Interviewer: The target is UPF0102 protein I6B53_06580 from Actinomycetaceae.
Target sequence, possibly one domain of the protein: MQLSHRKALGRAGEEHAVALLKSAGYEVVQRNWRDGRRGELDIIAETPETTVVVEVRTRIGDLHGTPLESVDERKMRRLRGLAAAWAREHACKTHLRIDVMALTVPSTSRQEAVRQCEAGTVDLDSLGVHLQWIEALQ
Starting nanobody, numbered sequentially along the chain: QVQLQESGGGLVQPGGSLRLSCAASGDTSSINLEGWYRQSPGKQRELVATITRRGATVHVYSVKGRFTISRENAKNAWYLQMNSLKPEDTGVYYCHAIRLGEPESWGQGTQVTVSS

A model of the two together, with the target as the first chain:
Amino acid sequence: MQLSHRKALGRAGEEHAVALLKSAGYEVVQRNWRDGRRGELDIIAETPETTVVVEVRTRIGDLHGTPLESVDERKMRRLRGLAAAWAREHACKTHLRIDVMALTVPSTSRQEAVRQCEAGTVDLDSLGVHLQWIEALQ
Amino acid sequence: QVQLQESGGGLVQPGGSLRLSCAASGDTSSINLEGWYRQSPGKQRELVATITRRGATVHVYSVKGRFTISRENAKNAWYLQMNSLKPEDTGVYYCHAIRLGEPESWGQGTQVTVSS
Repeated sequence: MQLSHRKALGRAGEEHAVALLKSAGYEVVQRNWRDGRRGELDIIAETPETTVVVEVRTRIGDLHGTPLESVDERKMRRLRGLAAAWAREHACKTHLRIDVMALTVPSTSRQEAVRQCEAGTVDLDSLGVHLQWIEALQ
Repeated sequence: QVQLQESGGGLVQPGGSLRLSCAASGDTSSINLEGWYRQSPGKQRELVATITRRGATVHVYSVKGRFTISRENAKNAWYLQMNSLKPEDTGVYYCHAIRLGEPESWGQGTQVTVSS
């Protein structure tokens, strides 16, 4: 899959995750927040009680028997550091949690996913996307 | 392993209601995500609704406002209340569960038919 298609799929995955969070009662307060060269947070969302940093992963792959891969320790350390920086800059007083949303488009939809990426209009629901939303990943 | 069993499907007229139930047995304490998928004739299995360990719910756009997922932790069960049913909702409905680091678990499916 070409780099341009991977970028388009990633953007569609992030848009899809935003819609899912709103549907679940979160207010999305930040997207793609960058802390200089240290890195980027994909989505920050809130309820009155909780602030959630959501790492979004989007891929085409096998649906069955494929477990969600853990985020490695170095990535988790970076995410925690970025989340702390965001919380300080925004005077965040709620408890902060890190979640992962893994969005998997089944391999059987690969050709249609490529066509949609090239057309600039990716609809993950139409591609049969599976959702794995793991709260408080540690 | 976790075993999942659906019930509550059937034939209903447009505008009617059904309540699907999923009963889980086995190693249920490690379930991270529960959900419902459906498969219409000639289409891929698609997400309908899901509920997270902390109780956040997600409903896809086509069922939002009509379908409601809920969970009863004491019974290791979750439900899909389906109101204002349309012929387009016809399909086999599967309950679904995820345990981190384990293969996904699926029920056998229950048929929902919405027709005049």
Structures and outcomes here are all computed by a structural model, not measured, so the effects described are likely but unverified. The first step is p.Thr57Tyr/p.His59Gln. What happens?

Designer: The pair is predicted to be strongly harmful, so the starting design remains the incumbent. Both positions are in CDR2, where the binder's Thr57 only grazes the target's Ser23 and Ala24, and His59 lightly touches Ser23. With the mutations in place, the model no longer settles on a trustworthy arrangement, so there are no new contacts to interpret. Tyrosine is much bulkier than threonine and may not fit there, but the two changes can't be separated.

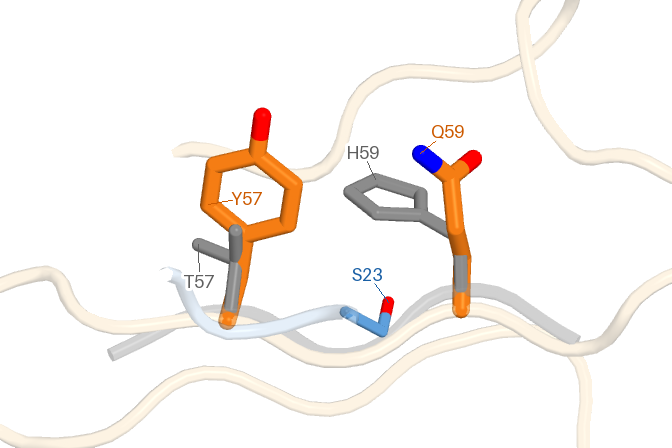
Close-up of p.Thr57Tyr/p.His59Gln laid onto the earlier design's pose, with old side chains gray, new ones orange and the target's Ser23 blue. These views use one predicted model apiece and draw its polar contacts as dashes; the description keeps to bonds found in a majority of the models.

Interviewer: The next step is p.Leu33Gln/p.Thr50Phe, one mutation in CDR1 and one in CDR2. How does it fare?

Designer: It is predicted to be helpful, and both mutations enter the incumbent. Leu33 rests against the target's Gln132. Gln33 instead uses its side chain to hydrogen-bond with the backbone of the target's Leu131 and Trp133. At position 50, threonine has only slight contact with Leu131, while phenylalanine packs against Leu131 and Trp133. There are costs: the binder's Asn32 loses its packing on Ile134, and Tyr37 loses a hydrogen bond to the backbone of Leu131. A likely reason for the gain is that a polar side chain suits exposed strand backbone and an aromatic one suits greasy neighbors, though the shares are unknown.

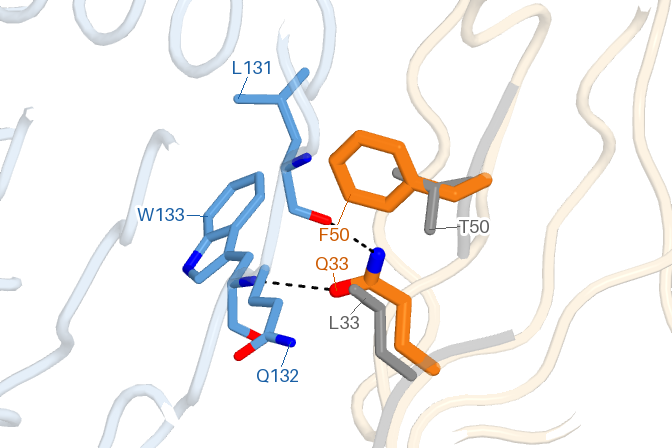
Close-up of p.Leu33Gln/p.Thr50Phe beside the target's Leu131, Gln132 and Trp133.

Interviewer: Now p.Arg54Lys/p.Glu104Leu, in CDR2 and CDR3. Is it worth keeping?

Designer: No, it is computed to be unfavorable, and the incumbent stands. Arg54 lies close to the target's Arg97, a like charge, and also packs on Glu135, with its backbone hydrogen-bonded to Glu135. Lys54 keeps the packing and the backbone bond. Leu104 even gains packing on the target's Leu63 and His130, which Glu104 hardly meets, and Tyr37 recovers its bond to the backbone of Leu131. The contacts therefore don't explain the loss.

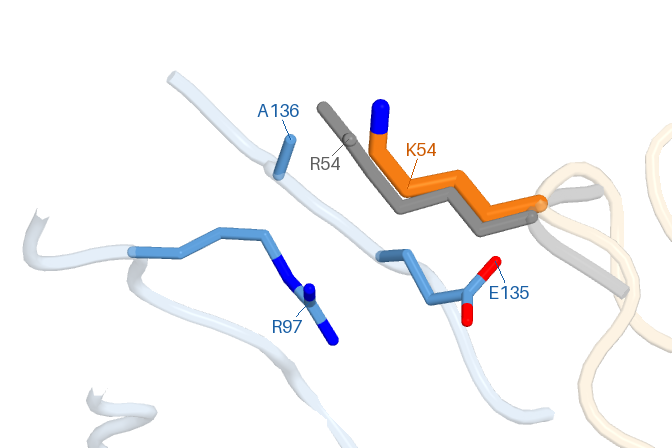
Close-up of p.Arg54Lys near the target's Arg97, Glu135 and Ala136.

Interviewer: What about p.Arg53Leu/p.Arg54Ile, two neighbors in CDR2?

Designer: This one is predicted to be strongly harmful, and nothing is carried forward. Both residues hold the target's Glu135 through backbone hydrogen bonds, and those bonds survive. What disappears is Arg54's packing on the target's Arg97; Ile54 still packs on Glu135. The pair also strips two positive charges from beside an acidic residue, which may be why it suffers. This step alone can't say which arginine matters more.

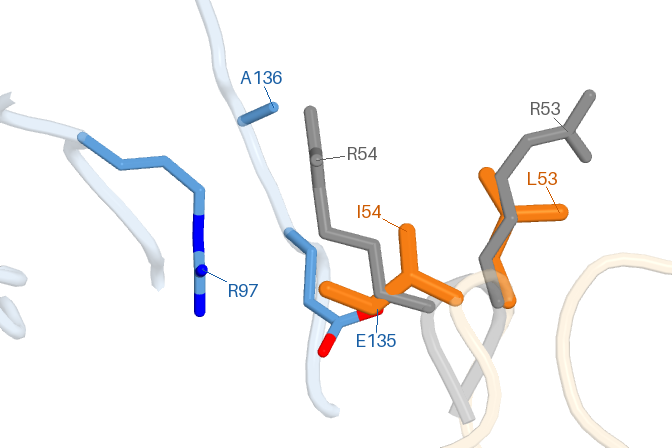
Close-up of p.Arg53Leu/p.Arg54Ile near the target's Arg97, Glu135 and Ala136.

Interviewer: The next step is p.Phe50Leu/p.Glu104Pro, which revisits two positions. What is the outcome?

Designer: It is computed to be favorable, and the incumbent now carries Leu50 and Pro104. In CDR2, Leu50 keeps the packing on the target's Leu131 but gives up Trp133. In CDR3, Pro104 packs on Leu63 and His130, where Glu104 made only slight contact. Elsewhere, Tyr37 regains its bond to the backbone of Leu131, and the binder's His96 both packs on and hydrogen-bonds to the target's His130. A nonpolar side chain at 104 plausibly suits Leu63 better than a charged one, but the two mutations came together.

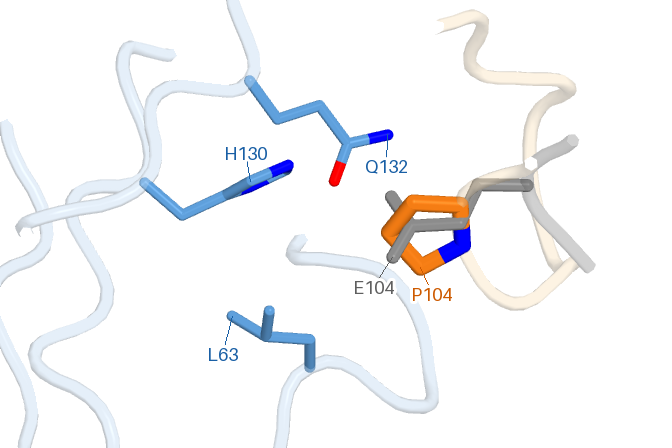
Close-up of p.Glu104Pro beside the target's Leu63, His130 and Gln132.

Interviewer: Next, p.Val58Tyr/p.Gly101Thr, in CDR2 and CDR3?

Designer: The model computes this as strongly unfavorable, so the incumbent stays. Val58 packs on the target's Trp133. Tyr58 swaps that for hydrogen bonds to His16 and Asp125 and packing on Leu20, while residue 101 makes only light contact before and after. Three contacts vanish nearby: Tyr37's bond to the backbone of Leu131, Gln44's packing on Leu127, and the bond from His59's backbone to Ser23. Tyrosine's extra size may be what disturbs them, so its new bonds don't pay.

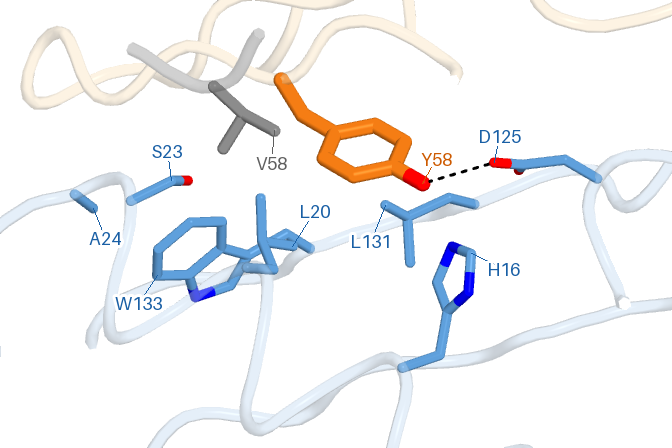
Close-up of p.Val58Tyr with the target's His16, Leu20, Ser23, Ala24, Asp125, Leu131 and Trp133.

Interviewer: And p.Thr52Ser/p.Pro104Phe?

Designer: It is predicted to be harmless, with no real gain, so the incumbent is unchanged. In CDR2, Ser52 retains threonine's hydrogen bond to the target's Glu135 and its packing on Trp133, but no longer packs on Glu135. In CDR3, Phe104 reaches much further than proline, adding Gly65, Thr66 and Pro67 to Leu63 and His130, plus a backbone-to-backbone bond with Gly65. Against that, Ile98 lets go of His130 and Leu100 lets go of Ile134. Gains and losses may simply cancel.

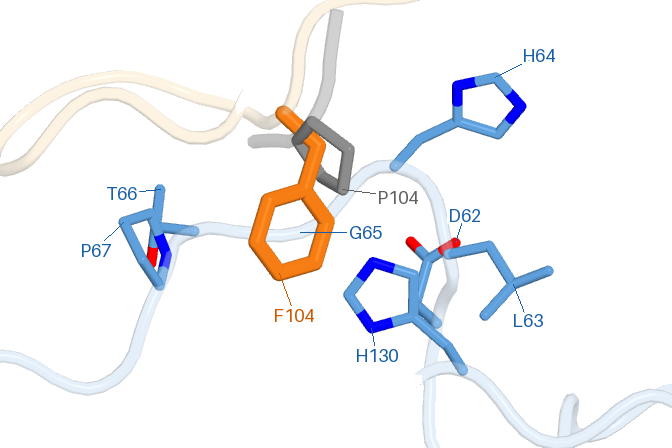
Close-up of p.Pro104Phe with the target's Asp62, Leu63, His64, Gly65, Thr66, Pro67 and His130.

Interviewer: The next step is p.Leu50Ser/p.Ile98Leu. Does it change anything?

Designer: Overall, hardly: it is computed to be neutral, and the incumbent is kept. Ser50 has no lasting contact with the target, whereas Leu50 packs on Leu131. In CDR3, Ile98 packs on His130 and Gln132, and Leu98 keeps only Gln132. Other binder residues pick up packing: Leu47 on Leu131, Ala56 on Trp133 and Val58 on Leu20. Leu47 probably makes up for the greasy contact that serine cannot supply.

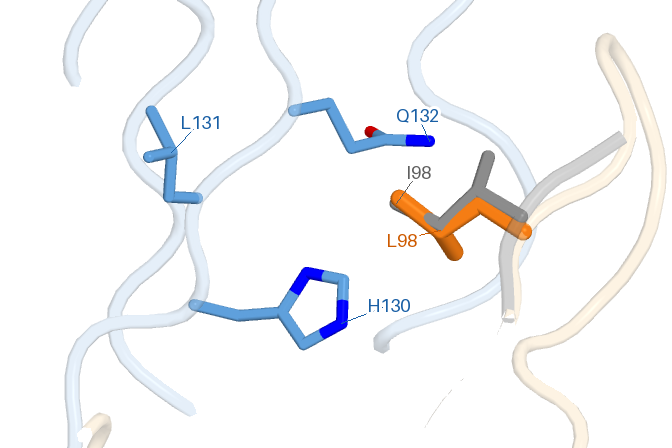
Close-up of p.Ile98Leu beside the target's His130, Leu131 and Gln132.

Interviewer: Then p.Ala56Ile/p.Glu102Pro, in CDR2 and CDR3?

Designer: That pair is predicted to be strongly harmful and is dropped. Ala56 only brushes the target's Ala24 and Glu135, while Ile56 packs on Tyr26 and Trp133. Glu102's faint contact with Gly65 disappears with proline. Yet Gln44 loses Leu127, His59's backbone loses Ser23, and His96 loses its hydrogen bond to His130. The bulkier side chain at 56 may shift the binder enough to cost more than it earns, though proline at 102 could share the blame.

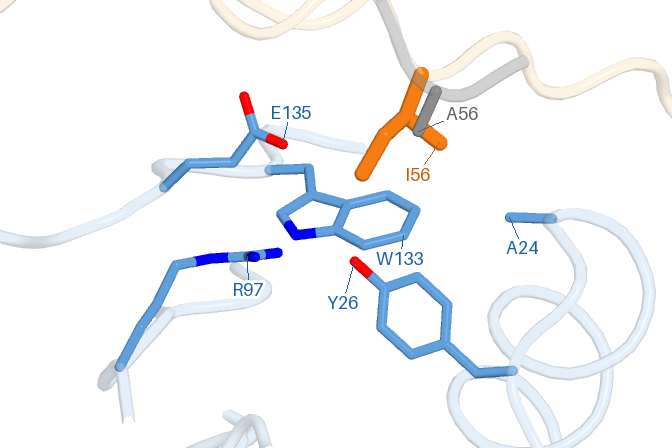
Close-up of p.Ala56Ile with the target's Ala24, Tyr26, Arg97, Trp133 and Glu135.

Interviewer: What does p.Val58Ile/p.Ile98Leu do?

Designer: It is computed to be unfavorable, and the incumbent holds. Ile58 keeps valine's packing on the target's Trp133 and adds Leu20. Leu98 again keeps Gln132 but not His130. Meanwhile His96 loses both its packing on and its hydrogen bond to His130, and Gln44 loses Leu127. Since p.Ile98Leu was harmless alongside p.Leu50Ser, the larger side chain at 58 is the likelier suspect, but no step tests it alone.

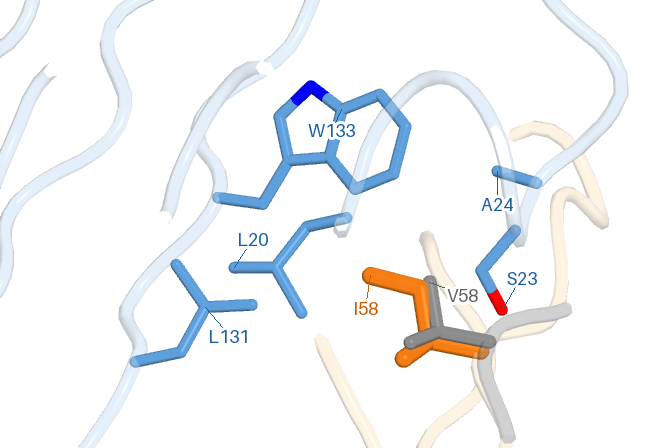
Close-up of p.Val58Ile with the target's Leu20, Ser23, Ala24, Leu131 and Trp133.

Interviewer: Now p.Arg53Leu/p.Thr57Ser, both in CDR2?

Designer: These are predicted to be harmless together, and the incumbent stays as it is. Leu53 keeps the backbone hydrogen bond to the target's Glu135, which never depended on the arginine side chain. Ser57, small and polar like threonine, still just grazes Ser23 and Ala24. Because p.Arg53Leu is tolerated here, the damage seen with p.Arg53Leu/p.Arg54Ile points toward position 54, with the caution that the surrounding design has changed since.

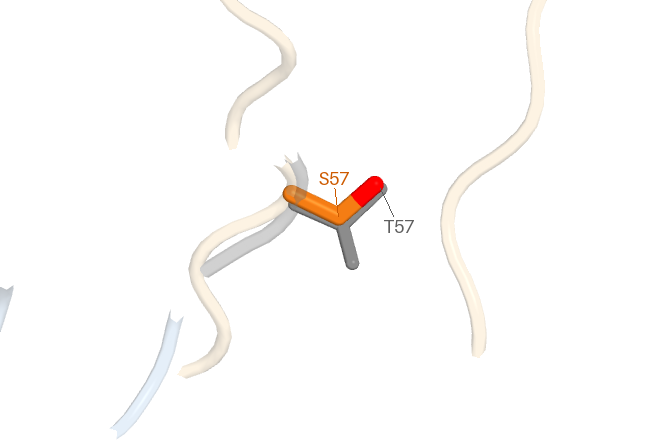
Close-up of p.Thr57Ser, with no target residue close enough to be drawn.

Interviewer: The next step is p.Leu100Asp/p.Gly101Asp, side by side in CDR3. What follows?

Designer: A strongly unfavorable result is computed, so neither aspartate is kept. Leu100 packs on the target's Ile134, and Asp100 finds no steady partner. Asp101 touches Thr66 as lightly as glycine does. Also lost are Gln44's packing on Leu127, the bond from Arg53's backbone to Glu135, and His96's bond to His130. A charged side chain is a poor substitute for a greasy one against isoleucine, which probably contributes.

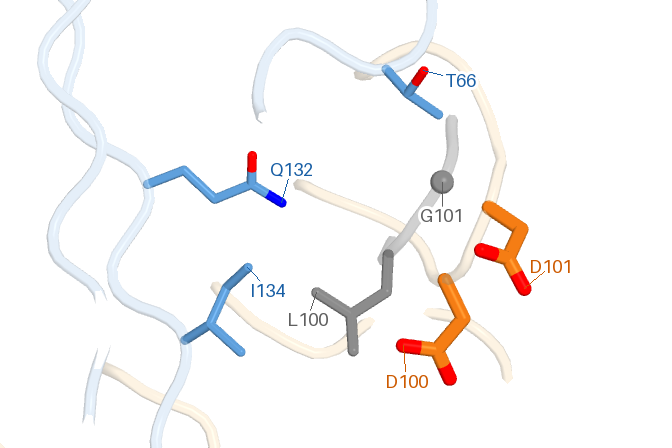
Close-up of p.Leu100Asp/p.Gly101Asp with the target's Thr66, Gln132 and Ile134.

Interviewer: How about p.Thr57Glu/p.Pro104Asn?

Designer: It is predicted to be harmful, and the incumbent remains. Glu57 has no steady contact, where threonine at least grazes the target's Ser23 and Ala24. Asn104 lightly touches Gly65 and Gln132 instead of packing on Leu63 and His130. Gln44, His59 and Ile98 each lose a contact too, on Leu127, Ser23 and His130 respectively. Polar asparagine probably suits Leu63 less well than proline does, but the glutamate may also play a part.

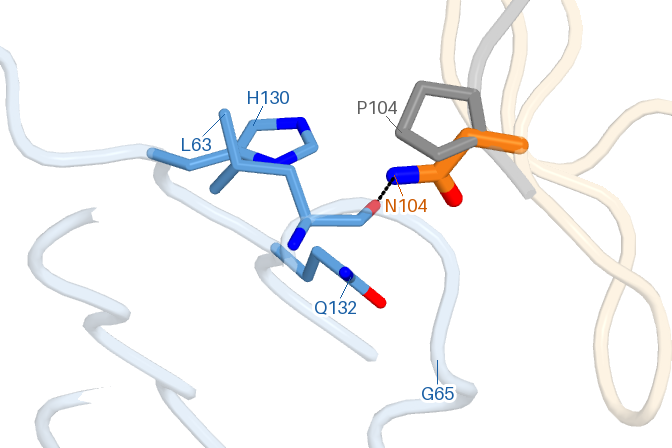
Close-up of p.Pro104Asn with the target's Leu63, Gly65, His130 and Gln132.

Interviewer: And p.Ile98Ala/p.Pro103Ser, both in CDR3?

Designer: This pair is computed to be favorable, and both mutations join the incumbent. On paper they remove contact: Ala98 keeps the target's Gln132 but not His130, and Ser103 trades packing on His64 for a light touch on Asp62. His96 also leaves His130, and Leu100 leaves Ile134. In return, the binder's Asn32 hydrogen-bonds to and packs on Gln132, and Gln44 reaches Ser126. The smaller side chains may give Asn32 room to meet Gln132, a good match of two polar amides.

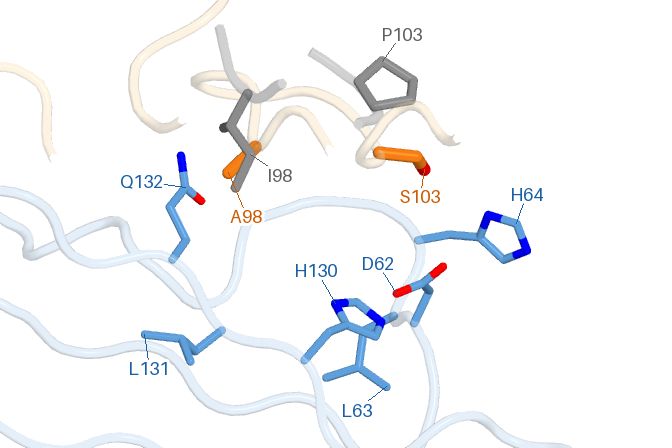
Close-up of p.Ile98Ala/p.Pro103Ser with the target's Asp62, Leu63, His64, His130, Leu131 and Gln132.

Interviewer: What about p.Thr52Asn/p.Arg54Asn in CDR2?

Designer: It is predicted to be strongly harmful, and the incumbent is untouched. Thr52 packs on the target's Trp133 and Glu135 and hydrogen-bonds to Glu135; Arg54 packs on Glu135 and bonds to it through its backbone. With two asparagines the model finds no dependable arrangement, so the new contacts can't be read. Losing arginine's positive charge beside Glu135 is a plausible cause.

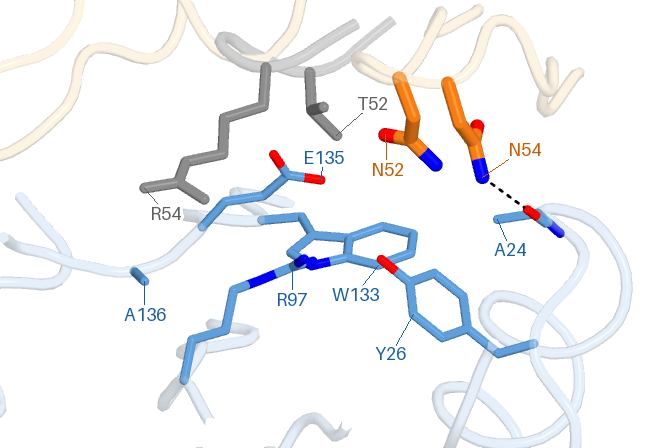
Close-up of p.Thr52Asn/p.Arg54Asn with the target's Ala24, Tyr26, Arg97, Trp133, Glu135 and Ala136.

Interviewer: Where does the design end up?

Designer: The overall best is the incumbent from p.Ile98Ala/p.Pro103Ser. Relative to the start it carries p.Leu33Gln/p.Thr50Leu/p.Ile98Ala/p.Pro103Ser/p.Glu104Pro, and it is predicted to be far better than the starting design.
Final sequence: QVQLQESGGGLVQPGGSLRLSCAASGDTSSINQEGWYRQSPGKQRELVALITRRGATVHVYSVKGRFTISRENAKNAWYLQMNSLKPEDTGVYYCHAARLGESPSWGQGTQVTVSS

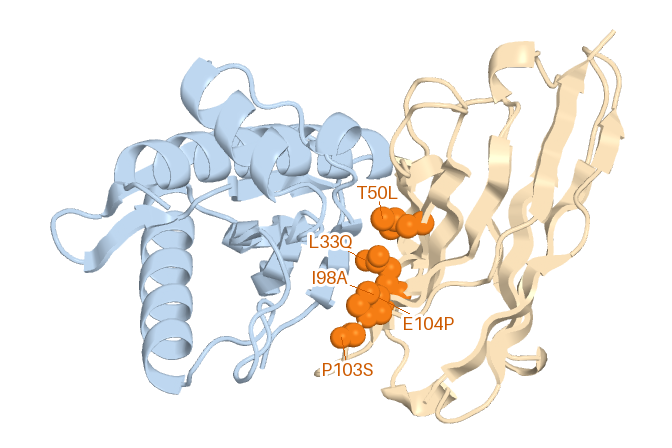
The whole final complex, with the target pale blue, the binder pale orange and the side chains that differ from the start shown as orange spheres.

Interviewer: So what does this target want from a binder?

Designer: The predictions favor a binder that lines up along the target's strand from His130 to Glu135. Polar side chains suit its middle: Gln33 bonds to the backbone of Leu131 and Trp133, and Asn32 meets the side chain of Gln132. Aromatic Tyr37 and Trp106 pack on His130, joined by Pro104. Position 104 seems to prefer a nonpolar residue: phenylalanine is tolerated, asparagine appears in a losing pair, and leucine's loss is clouded by p.Arg54Lys.

At the Glu135 end, keep Arg54, since lysine, isoleucine and asparagine all sit in losing pairs. Thr52 belongs there too, with serine an apparent stand-in. The side chain of Arg53 looks dispensable. Leucine works at 50, though serine there is harmless in one pair.

Avoid bulk at 56 and 58, where every larger residue tried comes with a loss, and keep 57 small, as threonine or serine. Keep 98 small as well: alanine is in a winning pair, while leucine brings no gain. Acidic residues at 100 and 101 are best avoided, though which one does the harm is unresolved. Finally, more contact isn't automatically better, because several mutations that add packing are still predicted to lose.